# Mutating a minibinder against a DUF4142 protein from Thauera

An arginine stands out from one helix of the target, its long, charged side chain set beside a patch of leucines. The target is a DUF4142 domain-containing protein from Thauera, possibly just one domain of it, and the binder is a 76-residue miniprotein. All structures and binding outcomes here are computed, with no affinity measurements behind them.

Target sequence: MAPHLTLASLLLVFAAGMTAQVHAADQQASTLSREACALVRHDIDAVSARIREAMAEHAKVPMRAADYETLAAALDSHFEALHTNRPTAGTQRVQASVLLSDMRDSVALMRRAARLDARQLAVLRIEQDHRLYELLLKTLDCAETPPTPNTADTAISR

Starting binder: MLLKLEKYTLFKSEDDYYVLAPYPEYANENNLPIFIESKEELKKIYKLGKKYGDPWVQSITDEEFDEIIEAIEKEN

Modelled complex:
């Protein structure tokens, strides 16, 4: 049985490091309001879209400094919004703070680094932090009521 | 588990990417898991991280890196 990577595993990695096994019998989720969760998902999706668009646009023509600076400004706007709506309790609060701080430091490198491949490394770093933040969100309880095994609520699937 | 190294384990996630994760005693804000969707992505992360002294990859030796690449290639 291959271990499934869950945010319970990621929380363990941040505090104590990752094991090959997930101890996810009952991850106590930090709570975000339904509204805050929707805003966070919007901005997480926007970060992903902006990076993919930049990579696709520059698949054959490398990004110049101005291109990195334009992307950095857009990402910084999304990271500001994510900060506003971050988890405020539990270990998720600390982990979100670490990831957002690292992503914002990387945005600064995208703007300031003298060499373009250092700016490129900063984008790669953001992609890694963004992946961790997405996994963090999957462990948050964004529903007003936790899902149950027998729920037939079709309004959730979209 | 695909590979155990001195400070890291490599495993495949359910969603067709790989994770290189530090053991708990080495995990911190400067030594986070690395998510790998392709070996080309990993090679770029490693090359640039080593070039710029990024703590993210500094504890990975060239020998360990080659083992990681080989393990991923065997899975594909």
């Amino acid at each position: 049985m291959a271990p499934h990577l869950t945010l319970a595993s990621l929380l363990l990695v941040f505090a104590a490091g990752m094991t090959a096994q997930v101890h996810a019998a009952d991850q106590q989720a930090s709570t975000l309001s339904r509204e805050a969760c929707a805003l966070v998902r919007h901005d997480i999706d926007a970060v992903s879209a902006r990076i993919r668009e930049a990579m696709a646009e520059h698949a054959k023509v490398p990004m110049r400094a101005a291109d990195y600076e334009t992307l950095a400004a857009a990402l910084d706007s999304h990271f500001e919004a994510l900060h506003t709506n971050r988890p405020t309790a539990g270990t998720q609060r600390v982990q979100a703070s670490v990831l957002l701080s690292d992503m914002r430091d990387s945005v600064a490198l995208m703007r300031r680094a003298a060499r373009l491949d250092a700016r490129q490394l900063a984008v790669l770093r953001i992609e890694q932090d963004h992946r961790l933040y997405e996994l963090l969100l999957k462990t948050l309880d964004c529903a007003e009521t936790p899902p149950t095994p027998n729920t037939a609520d079709t309004a959730i699937s979209r | 588990m695909l590979l155990k190294l001195e400070k890291y384990t490599l495993f495949k996630s359910e969603d067709d990417y790989y994770v290189l994760a530090p053991y708990p005693e080495y995990a911190n804000e400067n030594n986070l898991p690395i998510f790998i969707e392709s070996k080309e992505e990993l090679k770029k992360i490693y090359k640039l991280g080593k070039k710029y002294g990024d703590p993210w990859v500094q504890s990975i030796t060239d020998e360990e890196f080659d083992e990681i690449i080989e393990a991923i290639e065997k899975e594909n």

That arginine is target R131. In the starting model it forms a salt bridge with binder E37, while binder F35 lies against target Q128, R131, L132 and L135. The binder's first helix runs along target D117, Q120, L121 and L124, and the following loop reaches target R125. Mutations always refer to the binder, and each variant is compared with the best design so far.

## A21E + F35I + K51G

The predicted effect of A21E + F35I + K51G is strongly negative, and no reliable bound arrangement emerges. Binder A21, in the third strand, has no lasting contact to lose. F35I replaces the fourth strand's aromatic ring with a branched side chain, and K51G removes a salt bridge to target D117 while putting flexible glycine in a helix. The damage cannot be assigned to any one mutation.

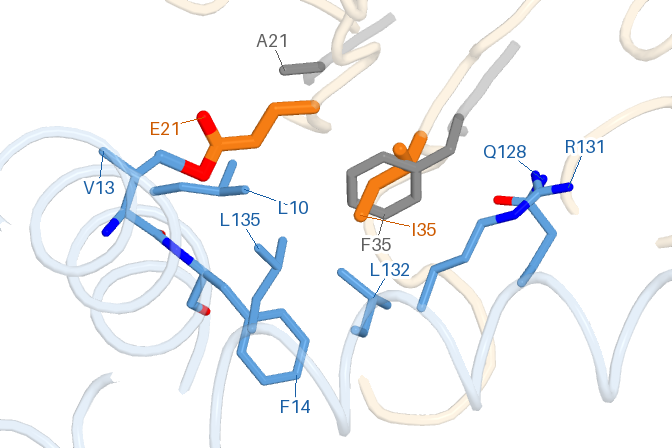
F35I and A21E near target L10, Q128, R131 and L132, with old side chains gray, new ones orange and target residues blue. Each close-up shows one of several predicted models, with close polar atoms joined by dashes; only those that persist from model to model count as bonds in the text.

## L48N

L48N is expected to hurt badly, leaving the model unable to place the binder with confidence. The leucine, in the first helix, rests against target D117, Q120 and L121. Asparagine is similar in size but polar and less suited to a helix, so this spot probably needs a nonpolar side chain.

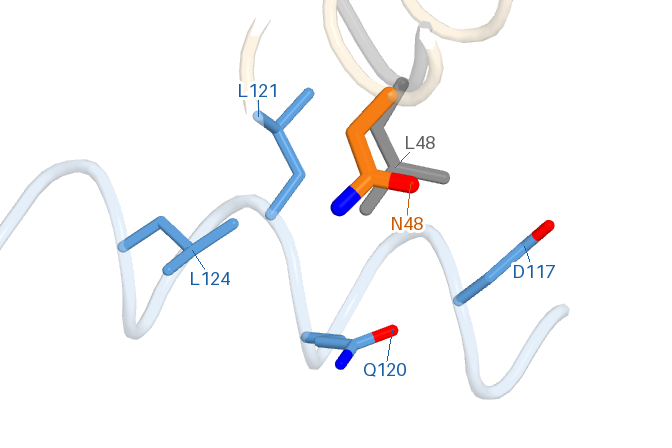
L48N laid onto the earlier design's pose, beside target D117, Q120, L121 and L124.

## I36A

I36A is favored by the calculation and becomes the best design so far. Neither side chain at this fourth-strand position keeps a contact with the target, but the binder shifts. Binder F11 and V19 now reach target L10, and binder P22 reaches V13. Binder F35 stops leaning on target Q128, and W56 leaves L124. The benefit seems indirect, perhaps because a smaller side chain lets the sheet settle differently.

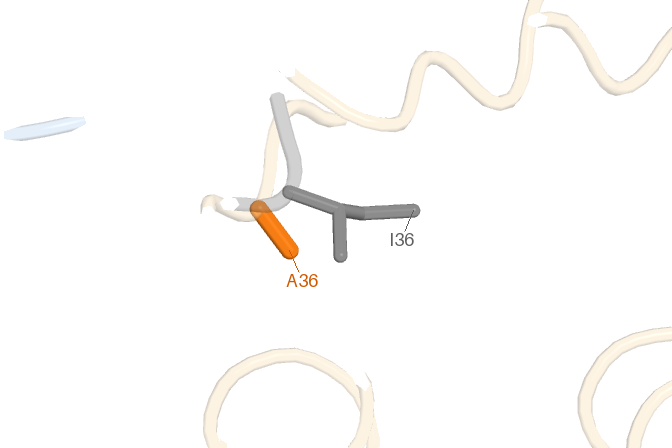
I36A, with no target residue near enough to be drawn.

## K12Q + E14W + L48Y

K12Q + E14W + L48Y is predicted to weaken binding severely, and yields no trustworthy pose. Binder K12, in the second strand, has no stable contact, and loop residue E14 only grazes target P3. A tyrosine too bulky for the place of L48 is a plausible cause, though it is not tested alone.

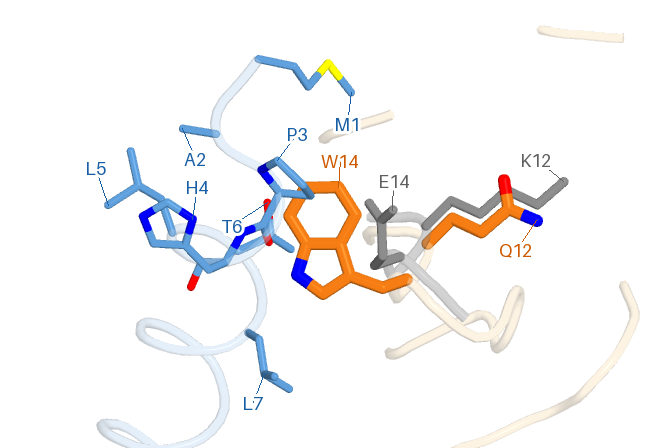
E14W and K12Q laid onto the earlier design's pose, near target residues M1 to L7.

## A36S + G49Y + D54E

The calculation strongly disfavors A36S + G49Y + D54E. Binder S36 brushes target R131, Y49 presses on L121 from the first helix, and E54 keeps the loop's salt bridge to R125. However, the binder moves: its L48 gains target L124, but P22 and P33 lose V13, and L32 loses M18. A large ring in place of glycine may push the binder out of position.

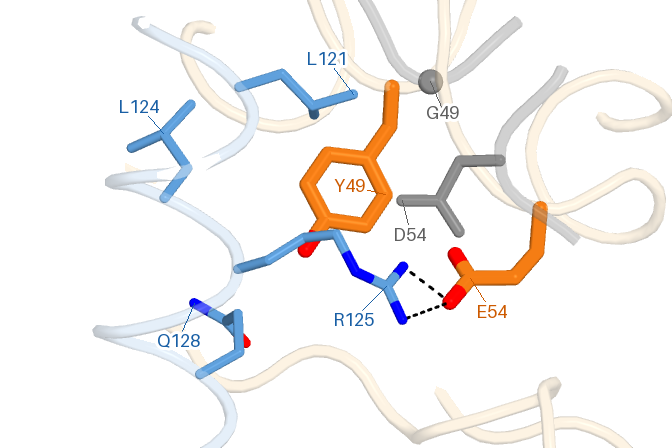
G49Y and D54E with target L121, L124, R125 and Q128.

## F35W

F35W is predicted to be deleterious. Like phenylalanine, tryptophan touches target L10, R131, L132 and L135, and the backbone hydrogen bond to Q128 remains. Nearby binder P33 loses target L10, suggesting that the larger ring crowds its surroundings without reaching anything new.

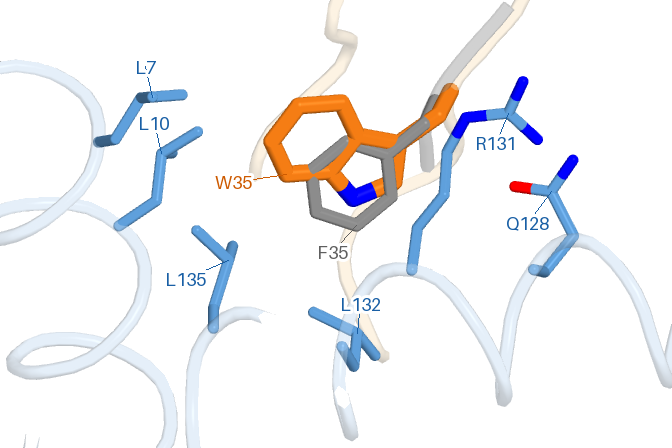
F35W among target L10, Q128, R131, L132 and L135.

## Y52F

Y52F is expected to hurt. The ring, in the first helix, still covers target D117, A118 and L121, but without the hydroxyl the hydrogen bonds to R115 and D117 disappear. Binder L48 also loses touch with D117. This polar edge of the site appears to reward a ring that can hydrogen bond.

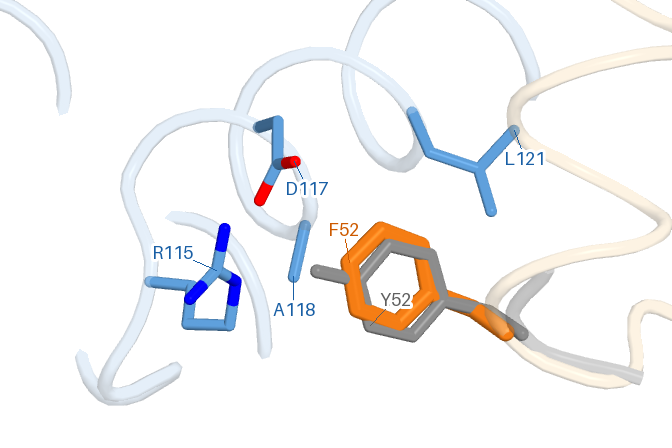
Y52F beside target R115, D117, A118 and L121.

## W56R

W56R is predicted to strengthen binding greatly and is carried forward with I36A. The tryptophan in this loop lies against target R125 and Q128, whereas arginine forms salt bridges with D102 and D129. Pairing with these acids apparently outweighs both the nearby positive charge of R125 and the loss of contacts from binder F11 and V19 to target L10, and from binder L32 to M18.

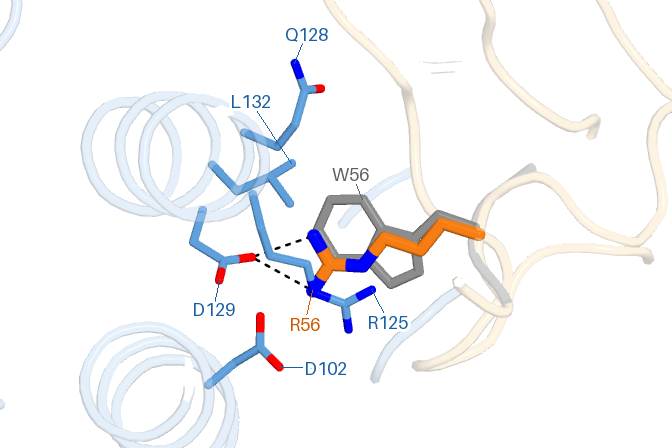
W56R with target D102, R125, Q128 and D129.

## R56I

For R56I, the predicted effect is large and negative. Isoleucine loses the salt bridges to target D102 and D129 and finds no lasting contact in their place. With tryptophan also ranking far below arginine, the position seems to need positive charge and reach.

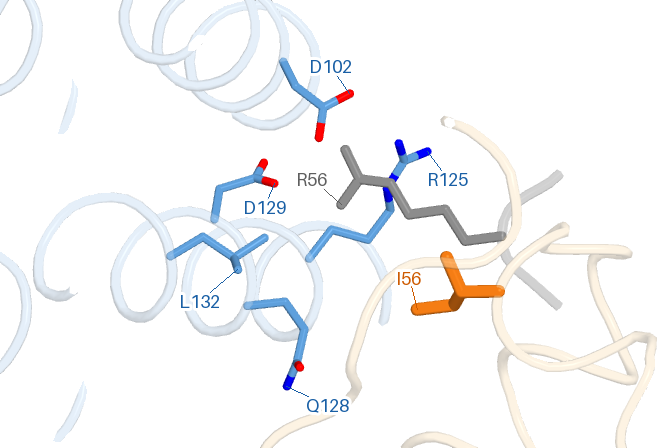
R56I near target D102, R125 and D129.

## Y17D + P24A + F35H

Y17D + P24A + F35H is disfavored by the calculation. In the third strand, binder D17 trades the tyrosine's packing against target R131 for a salt bridge. In the following loop, A24 gives up the proline's contact with target V13. Binder H35 keeps the backbone bond to target Q128 and the contact with R131, but leaves L132 and L135. The lost nonpolar contacts may cost more than the new charge pair returns.

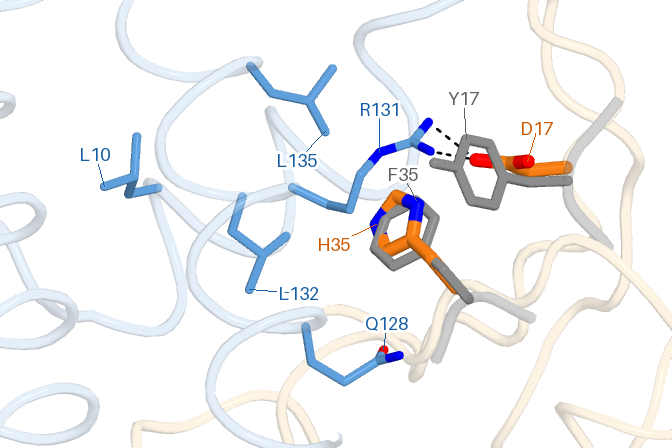
F35H and Y17D with target L10, R131, L132 and L135.

## P55Q

P55Q is predicted to be neutral and is not kept. The loop proline only skims target R125, and glutamine makes no consistent contact. Binder A27 gains a contact with target V13, to no evident benefit.

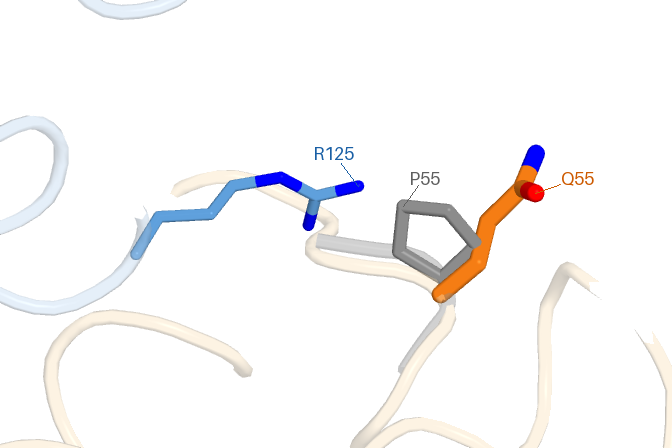
P55Q beside target R125.

## F35L + D54W + P55S

F35L + D54W + P55S is expected to help, and all three mutations join the best design so far. Binder L35 leaves target L132 and L135 but touches L10 and R131, and its backbone hydrogen bonds to R131 as well as Q128. Binder W54 replaces the salt bridge to target R125 with a broad ring lying across L121, R125 and Q128. S55 has no persistent partner.

Elsewhere, binder V19 regains target L10, L32 regains M18, and E37 settles against R131. This variant alone cannot show which mutation supplies the gain.

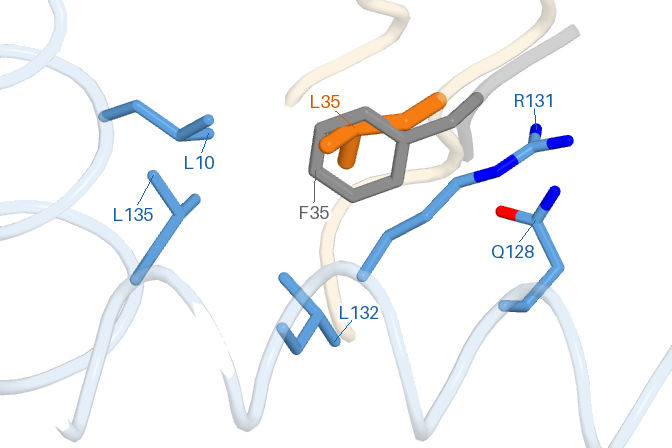
F35L among target L10, Q128, R131, L132 and L135.

## L35F

The reversion L35F is predicted to make little difference, so leucine stays. Phenylalanine recovers target L132, but the backbone bond to R131 goes, as do the salt bridges from binder E37 and E41 to that arginine. The preceding gain therefore probably comes from positions 54 and 55, with W54 the likelier source given its contacts.

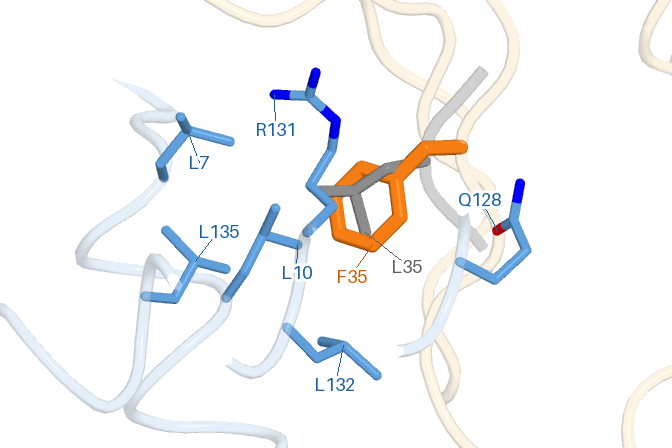
L35F with target L10, Q128, R131 and L132.

## L32W

The calculation neither favors nor disfavors L32W, and it is set aside. The loop leucine touches target F14, M18 and L132. Tryptophan keeps L132 but turns to Q95, V98 and L99, apparently exchanging one largely nonpolar surface for a comparable one.

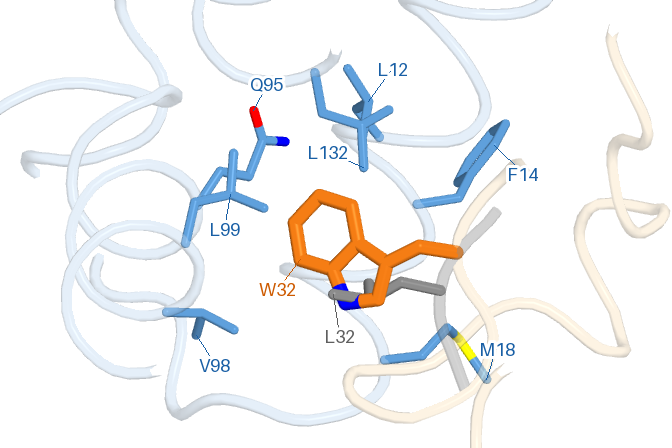
L32W amid target F14, M18, V98, L99 and L132.

## E37I

E37I has a neutral predicted effect and is not adopted. This loop position loses its salt bridge and most of its contact with target R131. Binder E29 gains a hydrogen bond to target Q21, while binder L32 leaves M18 and I45 leaves L124. The salt bridge looks dispensable here, perhaps because water competes for it.

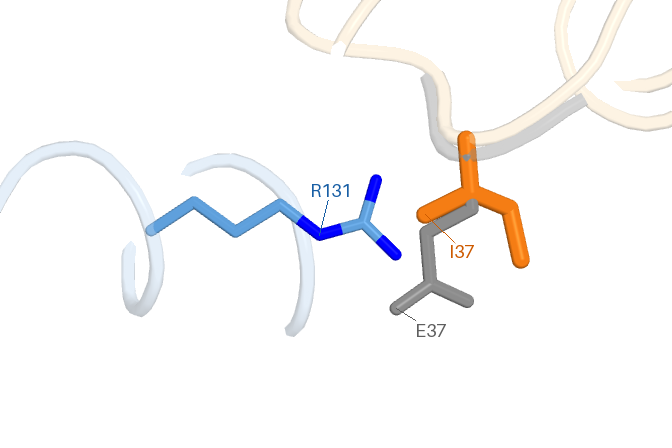
E37I next to target R131.

## E41K

E41K is expected neither to help nor to hurt, so glutamate remains. In the first helix, binder E41 pairs with target R131 but sits near the like charge of E127. Lysine pairs with E127 instead and touches L124, while binder L35 and E37 lose some hold on R131. Either charge can find a partner here, which may explain the even result.

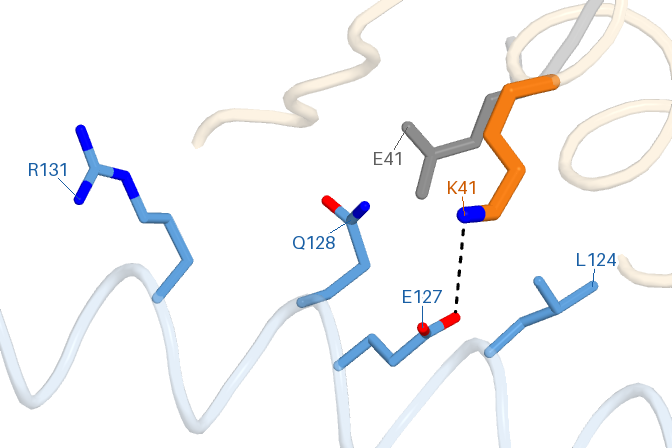
E41K with target L124, E127 and R131.

## E14W

E14W alone is predicted to be neutral and is not retained. The glutamate's contact with target L7 disappears, and tryptophan finds no replacement. This hints that K12Q or L48Y caused the collapse of the earlier variant containing E14W, although the binder has changed since then.

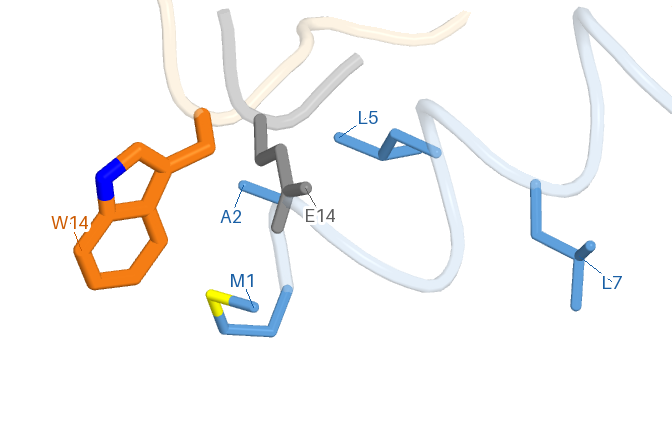
E14W near target M1, A2, L5 and L7.

## M1V + Y17Q + I45H

M1V + Y17Q + I45H is predicted to weaken binding sharply. Binder V1 only grazes target A2, and Q17 retains little of the tyrosine's contact with R131. In the first helix, H45 still touches target L124 and Q128 and adds a hydrogen bond to Q128. Binder E37 loses R131 altogether. Poorer cover of that arginine and a polar ring beside L124 are both possible causes.

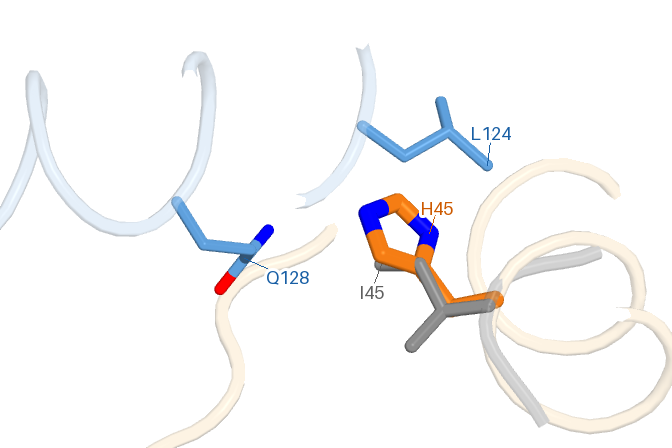
I45H against target L124 and Q128.

## P24A + A27K + E29N

P24A + A27K + E29N leaves predicted binding about unchanged and is not kept. In this loop, binder A24 loses target V13, K27 reaches V94, and N29 only brushes V98 and D102, where glutamate rested against V98. The loop seems tolerant, which suggests that Y17D or F35H mattered more than P24A in their earlier combination.

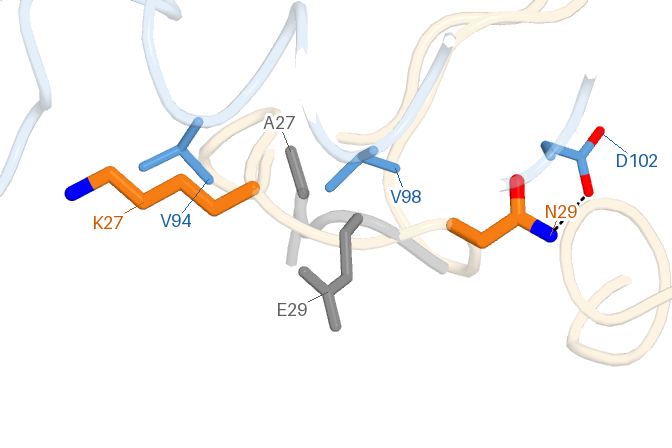
A27K and E29N near target V94, V98 and D102, with the old binder laid onto the new pose.

## The resulting design

The overall best design carries F35L + I36A + D54W + P55S + W56R. It is predicted to bind far better than the starting binder, and its interface is modelled with confidence.

Final binder: MLLKLEKYTLFKSEDDYYVLAPYPEYANENNLPILAESKEELKKIYKLGKKYGWSRVQSITDEEFDEIIEAIEKEN

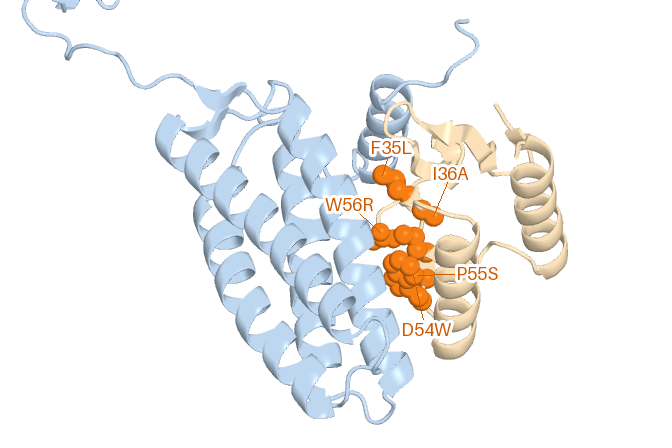
The whole final complex, with the target pale blue, the binder pale orange and side chains that differ from the start as orange spheres.

## What this target wants

The predictions most clearly favor arginine at binder position 56, reaching target D102 and D129. They also favor leucine at 48 against target Q120 and L121, and tyrosine at 52, with its hydroxyl near R115 and D117. Position 35 suits leucine or phenylalanine, with the backbone bonded to target Q128, and alanine is preferred to isoleucine at 36. Tryptophan at 54, across target L121 and R125, is probably helpful, and binder Y17 and I45 seem worth keeping, though the evidence for these comes from combined mutations.

The calculations argue against nonpolar replacements at 56, asparagine at 48, removing the hydroxyl at 52 and tryptophan at 35. Bulky rings at 48 and 49 are suspect. Binder positions 14, 24, 27, 29, 32, 37, 41 and 55 tolerate substitution, and no individual salt bridge to target R131 appears essential.